Interviewer: How does a minibinder grip a surface where aromatic rings and exposed backbone lie among charged side chains? The target is a DUF1036 domain-containing protein from Celeribacter neptunius.

Target sequence: MRPVVIGLSAAFCASASASATASVKVRLESTCDAEMYVYLRYRNKKDEWRNAGWYTMEPYESFYINSDGPVLSNNLIFYVYADTKDGRGFFSRTRENDDHILKMRNSKAYLPALRLVGQPYDDYINVSVGCE

Starting binder: QEFSEEFLEFVSEVMVQFLKYKKERGDNSNLIDKEEFKKFLIEQGIATEENFEDLYEKFQQARAQIREQLAQGLSDDDVEVLPAQ

The two are predicted to dock like this:
Amino acid sequence: MRPVVIGLSAAFCASASASATASVKVRLESTCDAEMYVYLRYRNKKDEWRNAGWYTMEPYESFYINSDGPVLSNNLIFYVYADTKDGRGFFSRTRENDDHILKMRNSKAYLPALRLVGQPYDDYINVSVGCE
Amino acid sequence: QEFSEEFLEFVSEVMVQFLKYKKERGDNSNLIDKEEFKKFLIEQGIATEENFEDLYEKFQQARAQIREQLAQGLSDDDVEVLPAQ
Repeated sequence: MRPVVIGLSAAFCASASASATASVKVRLESTCDAEMYVYLRYRNKKDEWRNAGWYTMEPYESFYINSDGPVLSNNLIFYVYADTKDGRGFFSRTRENDDHILKMRNSKAYLPALRLVGQPYDDYINVSVGCE
Repeated sequence: QEFSEEFLEFVSEVMVQFLKYKKERGDNSNLIDKEEFKKFLIEQGIATEENFEDLYEKFQQARAQIREQLAQGLSDDDVEVLPAQ
């Protein structure tokens, strides 16, 4: 299976293109050898930020995410928090990522969030989370 | 089981500060190394050798409580993404 950028890359080659609001399903993938809890925010076809999660993921599991129907994202940007059930780690940032937090309106508590760029394929975006 | 809002905020801050500590040392891994976390907490004056194991357990429980609060039906409008500092 080869990653193909035809849908999104082709649409972005001409920013005036009518395909600017296309939305595609999201595949969540774990590369962790432990059970993970995953929560993410995505932008839907109406250009609204939505919550998805919590997902309990078995080691190395992948699936198309669902949150009151299929999760369809209009872009490649996601904000993700994940941690392992065994307490060994949490998914955070890469070297040059923007540090963010997930803040609840009615609480002082928050969780660190990683801004991720998903990998586009023909008819889905892959969002990969791991514990390494 | 029920930690105060102030303690949950503190745990949140500790998580972010530990990530900054790792980044400053060139460690971009997602893994909490318990020994490194212990050194960090002692260095910050948050823990001692004697109380670290108890405090570590409380941090794990607090993270679970934060996860539960986020899960308890917060609408999309009740969660926002903000820059860290």

Designer: It has to cover the greasy patches while satisfying the polar groups. This one uses two helices, loops and a C-terminal strand that pairs with a target strand. All structures and binding outcomes here come from a prediction model, not from measurement.

Interviewer: Each variant is built on the current lead and compared with it, beginning with the starting binder. What does E5V+L19K+L82W do?

Designer: Predicted binding is far weaker. In helix 1, valine gives up hydrogen bonds to target S107 and K108, and lysine leaves target P112. The strand's W82 no longer pairs with target I101, and the binder shifts.

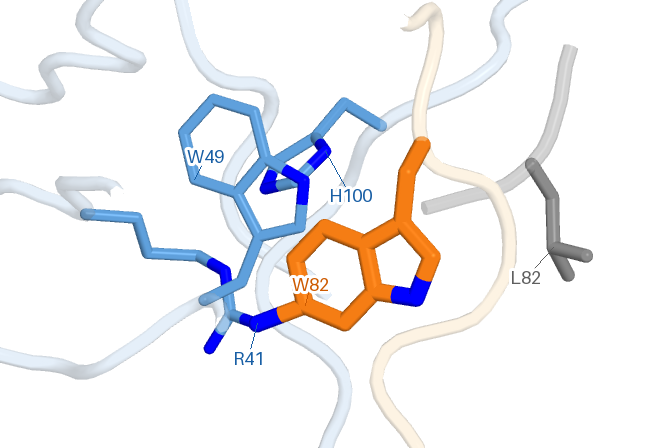
L82W near target R41, W49 and H100, with the old side chain gray, the new one orange and target residues blue. These views use one predicted model apiece and draw its polar contacts as dashes; the description keeps to bonds found in a majority of the models.

Interviewer: And S12A+Q60R+R67A?

Designer: That is computed to be unfavorable. Positions 12 and 60 lose hydrogen bonds to the target backbone. In helix 3, alanine still touches target W54 but cannot replace arginine's packing on Y37 or its salt bridge to D83.

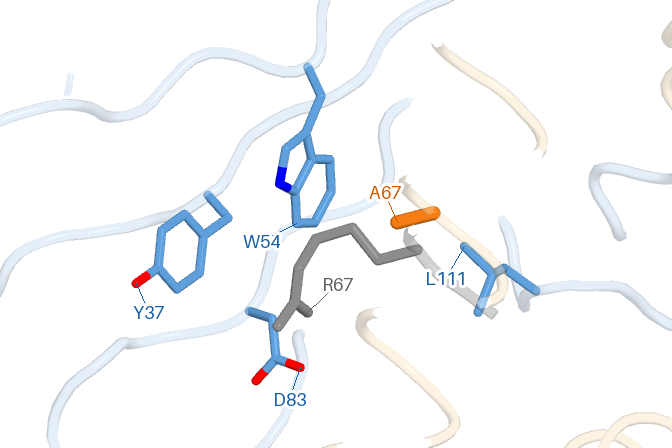
R67A with target Y37, W54 and D83.

Interviewer: What about R67Y+D76G+A84Y?

Designer: It is predicted to destabilize the complex severely, and no reliable arrangement emerges. The charges of binder R67 and D76 had paired with target D83 and R50, so removing both may contribute.

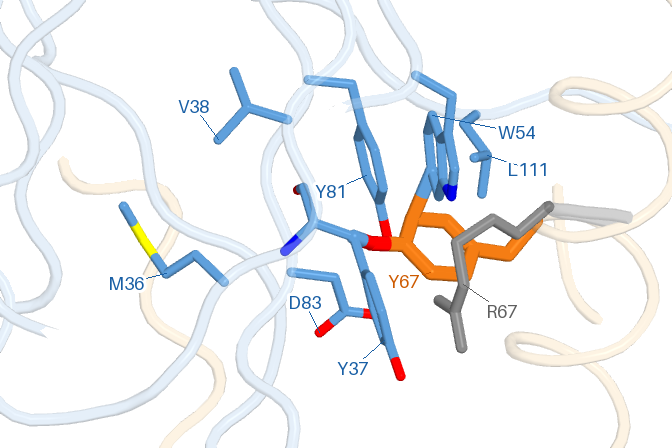
R67Y with target Y37, W54, Y81 and D83.

Interviewer: How does L8T+E9D+K20R fare?

Designer: Expected affinity falls sharply, and the model cannot place the binder with confidence. Binder L8 and E9 had rested on target A109 and K108, which shorter side chains might not reach. K20 had only grazed the target.

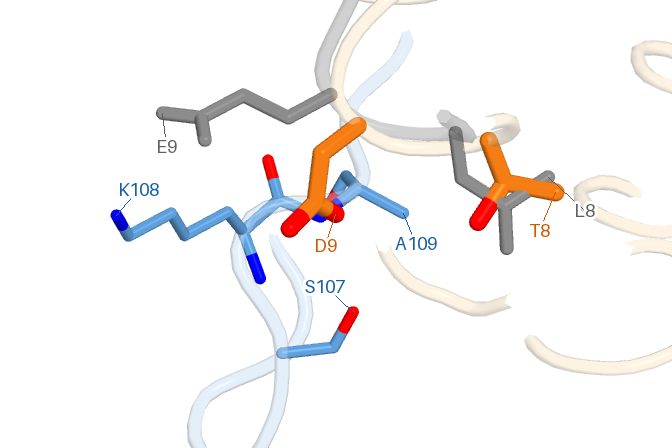
E9D and L8T beside target S107, K108 and A109.

Interviewer: Take N30M+R63W+P83F.

Designer: Predicted binding is weaker. In the binder's loop, methionine finds target F90 and L114 but drops asparagine's hydrogen bonds to S92 and G130. Binder W63 hardly engages, while F83 leans on target D99.

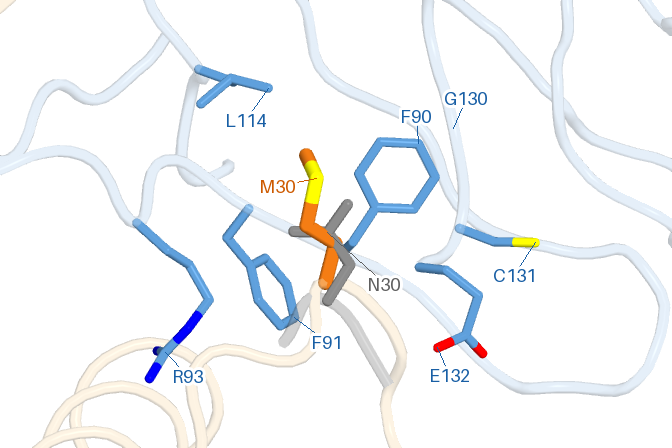
N30M with target F90, F91, L114 and G130.

Interviewer: And N28D+A71Y+P83Q?

Designer: It is expected to reduce affinity. All three sit at the fringe, and binder D28 even gains a backbone hydrogen bond to target R93. Elsewhere, binder L70 loses target Y39, but the local contacts offer no clear explanation.

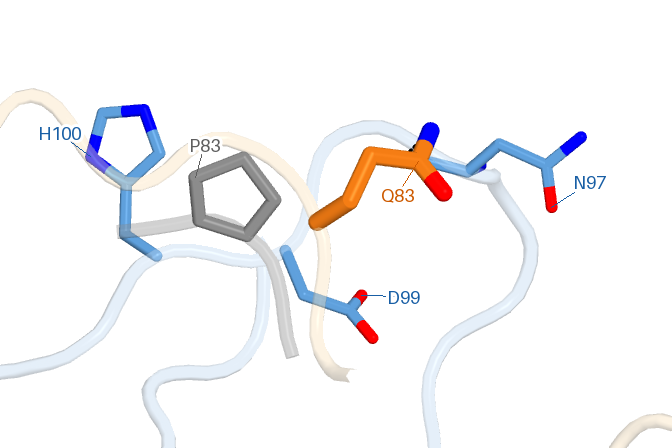
P83Q near target N97, D99 and H100.

Interviewer: What happens with E5H+K23I+R67Q?

Designer: The variant is computed to be highly unfavorable, with no dependable pose. Binder E5 had bonded to target S107 and K23 had lain against R93. Glutamine is polar but cannot keep R67's salt bridge, one possible cause.

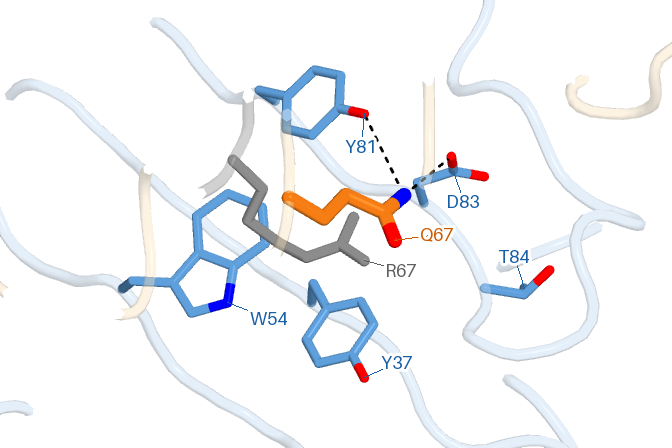
R67Q with target Y37, W54 and D83.

Interviewer: What of R63V+S75D+A84I?

Designer: This is predicted to destabilize the complex. Binder positions 63 and 75 had little contact to lose, and I84 keeps its backbone pairing with target D99 while adding I101. Binder L82 does slip off target K103, but the cause remains unclear.

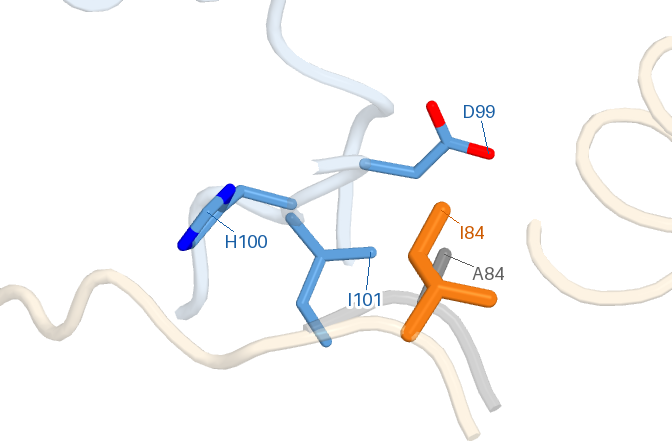
A84I with target D99, H100 and I101.

Interviewer: And L70M+V81A?

Designer: Predicted binding is stronger, and this becomes the current lead. Methionine keeps leucine's packing on target Y39, W54 and M104 and also reaches L111, plausibly because its unbranched chain bends into the hydrophobic patch. Binder A81 retains target Y79 but releases H100. Neither mutation can take the credit alone.

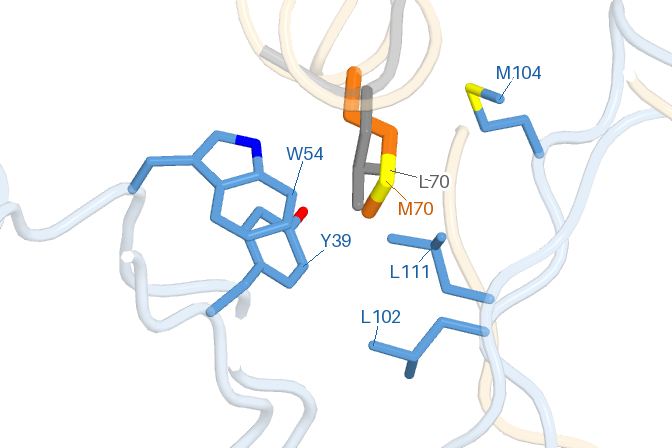
L70M among target Y39, W54, M104 and L111.

Interviewer: On that background, what does E5D+N30P+V79D do?

Designer: It is expected to reduce affinity greatly, and the binder moves. Its D5 keeps the hydrogen bonds, but P30, lacking an amide hydrogen, loses the backbone pairing with target F90. Binder D79 abandons target Y39 and R41, perhaps because a charge suits that spot poorly.

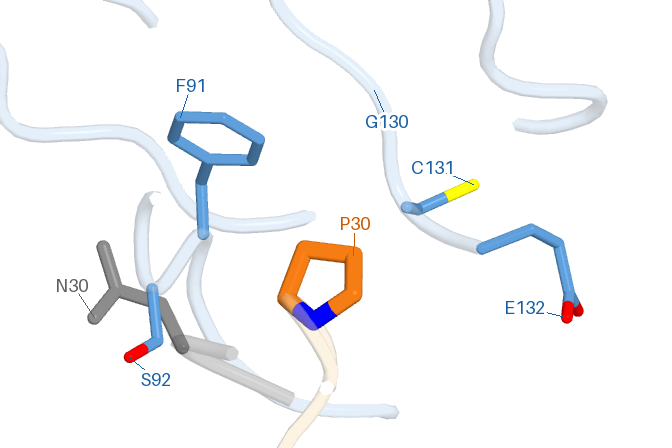
N30P near target F91, S92 and E132.

Interviewer: How about M70V+D78A?

Designer: The pair is computed to be unfavorable. Valine touches the same target residues as methionine, though it may fill the space less well. The backbone at binder position 78 switches from target R105 to K103, suggesting altered strand pairing.

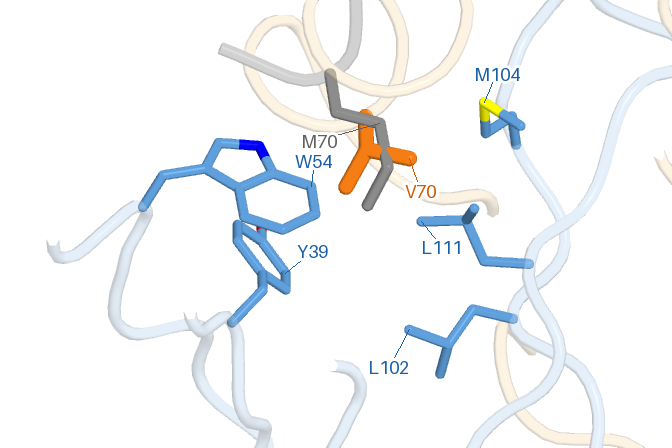
M70V among target Y39, W54, M104 and L111.

Interviewer: And N30H+Q69M+L82V?

Designer: These are predicted to stabilize the complex, and all three carry forward in the current lead. Histidine keeps target F90 and L114, adds packing on P112 and A113, and hydrogen-bonds to D99. A ring with polar nitrogens seems suited to that mixed pocket. Binder M69 and V82 keep their predecessors' partners, though they may also contribute.

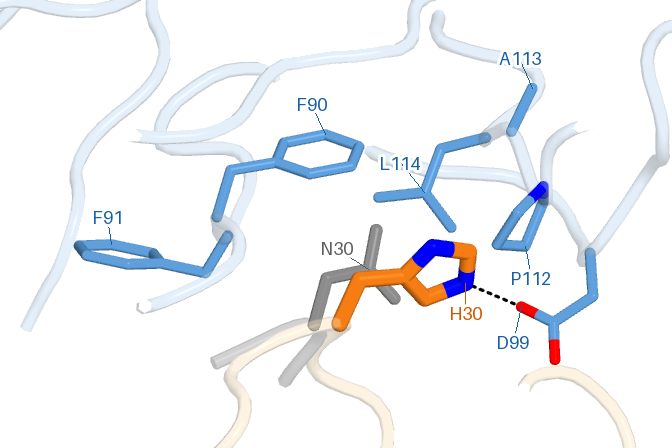
N30H with target F90, D99, P112, A113 and L114.

Interviewer: What does E5A+L74P give?

Designer: Much weaker predicted binding. Alanine cannot make glutamate's hydrogen bonds to target S107 and K108. Binder position 74 was marginal, but proline may constrain the loop before the strand. The pose changes, and binder H30 leaves target P112 and A113.

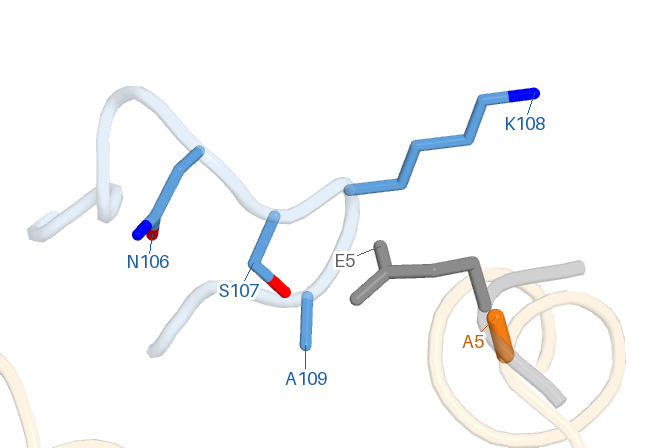
E5A beside target S107, K108 and A109.

Interviewer: And E5D+H30D+L31Y?

Designer: That is computed to be strongly unfavorable. Binder D5 again holds its hydrogen bonds, so the loop is the likelier cause. Its D30 trades histidine's pocket for a salt bridge with target R93, and both loop positions lose their backbone bonds to target F90.

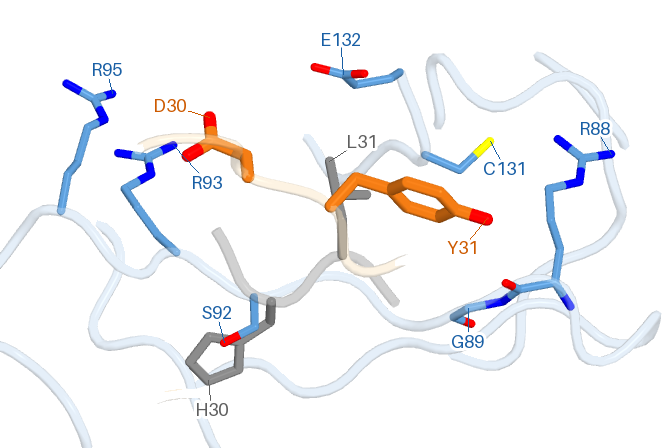
H30D and L31Y near target R88, R93, C131 and E132.

Interviewer: What about M15H+D76N+A84V?

Designer: Predicted binding is essentially unchanged, so the current lead stays. Binder N76 loses the salt bridge to target R50, H15 picks up target P112, and V84 keeps alanine's contacts. Either that bridge matters little or the changes offset each other.

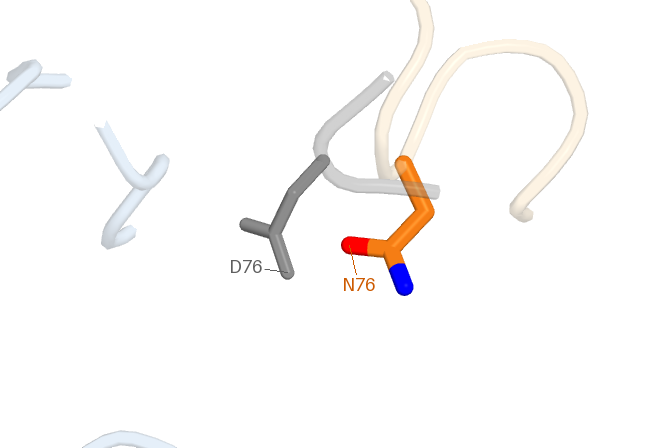
D76N, with no target residue close enough to be drawn.

Interviewer: How does H30P+A81F do?

Designer: It is expected to reduce affinity. Proline gives up target F90 and D99, and the loop settles against F91 and S92 instead. Phenylalanine adds packing on target R41, H100 and L102, apparently without compensating.

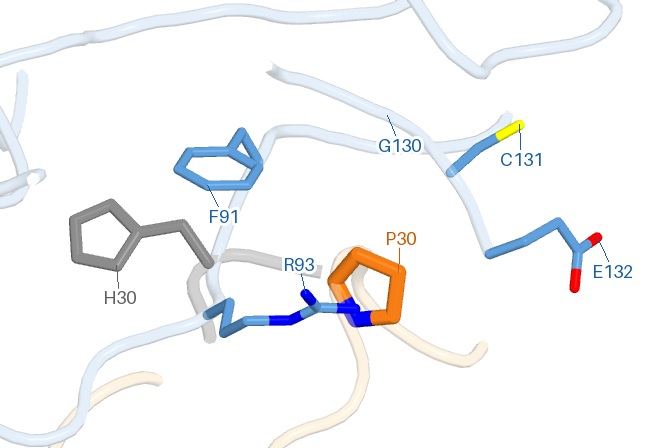
H30P near target F91, R93, C131 and E132.

Interviewer: And restoring two starting residues, H30N+M70L?

Designer: The complex is predicted to be greatly destabilized. Asparagine retains only packing on target F90, and leucine misses target L102, which methionine reaches in the current lead. This supports the value of binder H30 and M70 together, without separating them.

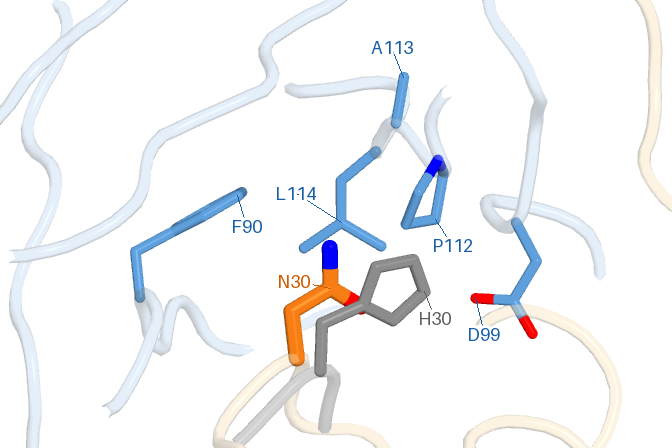
H30N with target F90, D99, P112 and L114.

Interviewer: What about E13K+V82I?

Designer: Expected affinity is about the same, and neither mutation is kept. Lysine loses a hydrogen bond to target Y110. Isoleucine stops packing on target I101 but preserves the backbone pairing with it, which may matter more.

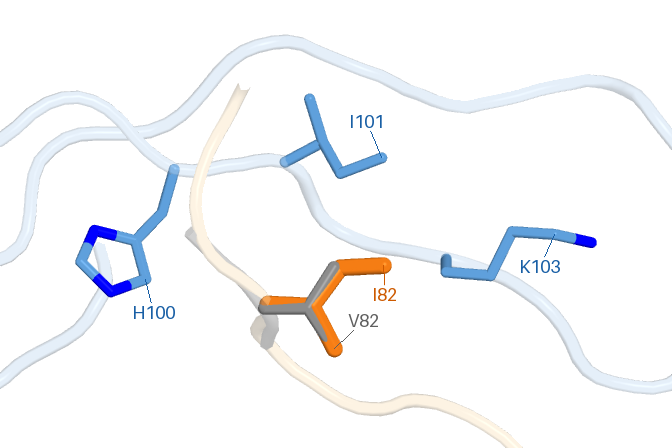
V82I with target H100, I101 and K103.

Interviewer: And L8W+V79F+E80R?

Designer: Predicted binding is far weaker. Tryptophan finds target F90 and Y110, but the binder shifts, and strand positions 79 and 80 lose their bonds to target R41 and K103. Added bulk, and a positive charge near those basic residues, may disrupt the pairing.

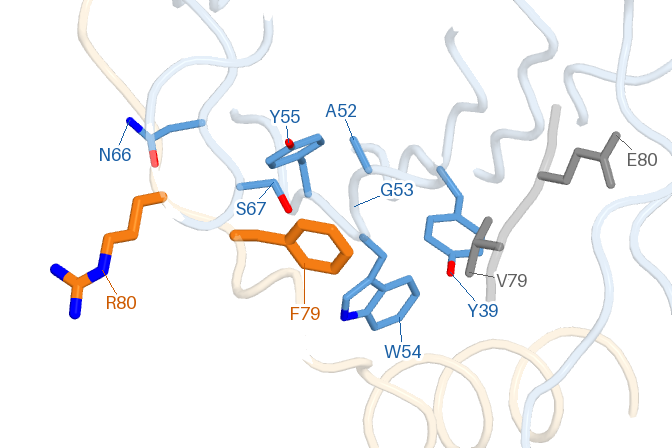
V79F and E80R near target Y39, W54 and Y55.

Interviewer: Which design comes out best overall?

Designer: The one carrying N30H+Q69M+L70M+V81A+L82V. Its predicted binding is far stronger than the starting binder's, with a confidently modelled interface.

Final binder: QEFSEEFLEFVSEVMVQFLKYKKERGDNSHLIDKEEFKKFLIEQGIATEENFEDLYEKFQQARAQIREMMAQGLSDDDVEAVPAQ

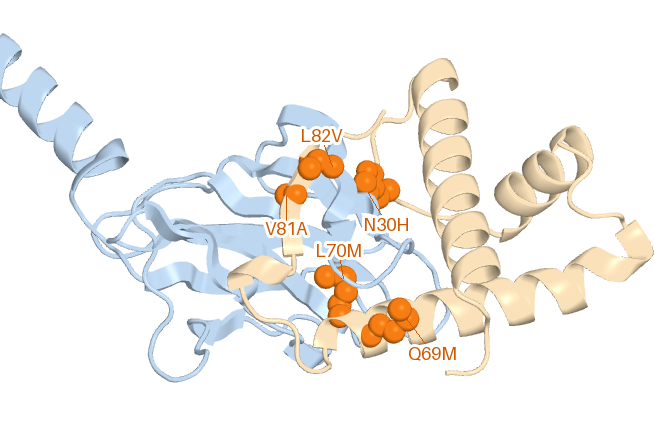
The final complex, with the target pale blue, the binder pale orange and side chains that differ from the start as orange spheres.

Interviewer: So what does this target want from a binder?

Designer: The predictions favor a flexible hydrophobic side chain at binder position 70, with methionine spanning target Y39, W54, L102, M104 and L111. They favor histidine at 30, packing by target F90 and P112 while bonding to D99. The binder's strand should pair with target D99, I101, K103 and R105, using modest nonpolar side chains at 79, 81 and 82.

Arginine at binder position 67, lying on the target's aromatic rings, and glutamate at 5, bonding to target S107 and K108, look worth keeping. Every variant replacing either is computed to be unfavorable, although other mutations always come along, and aspartate at 5 preserves the contacts.

The predictions argue against proline or aspartate at binder position 30, aspartate or phenylalanine at 79, and tryptophan at 82, again as inferences from combined mutations. New contacts do not appear to repay the loss of backbone pairing in the loop or the strand.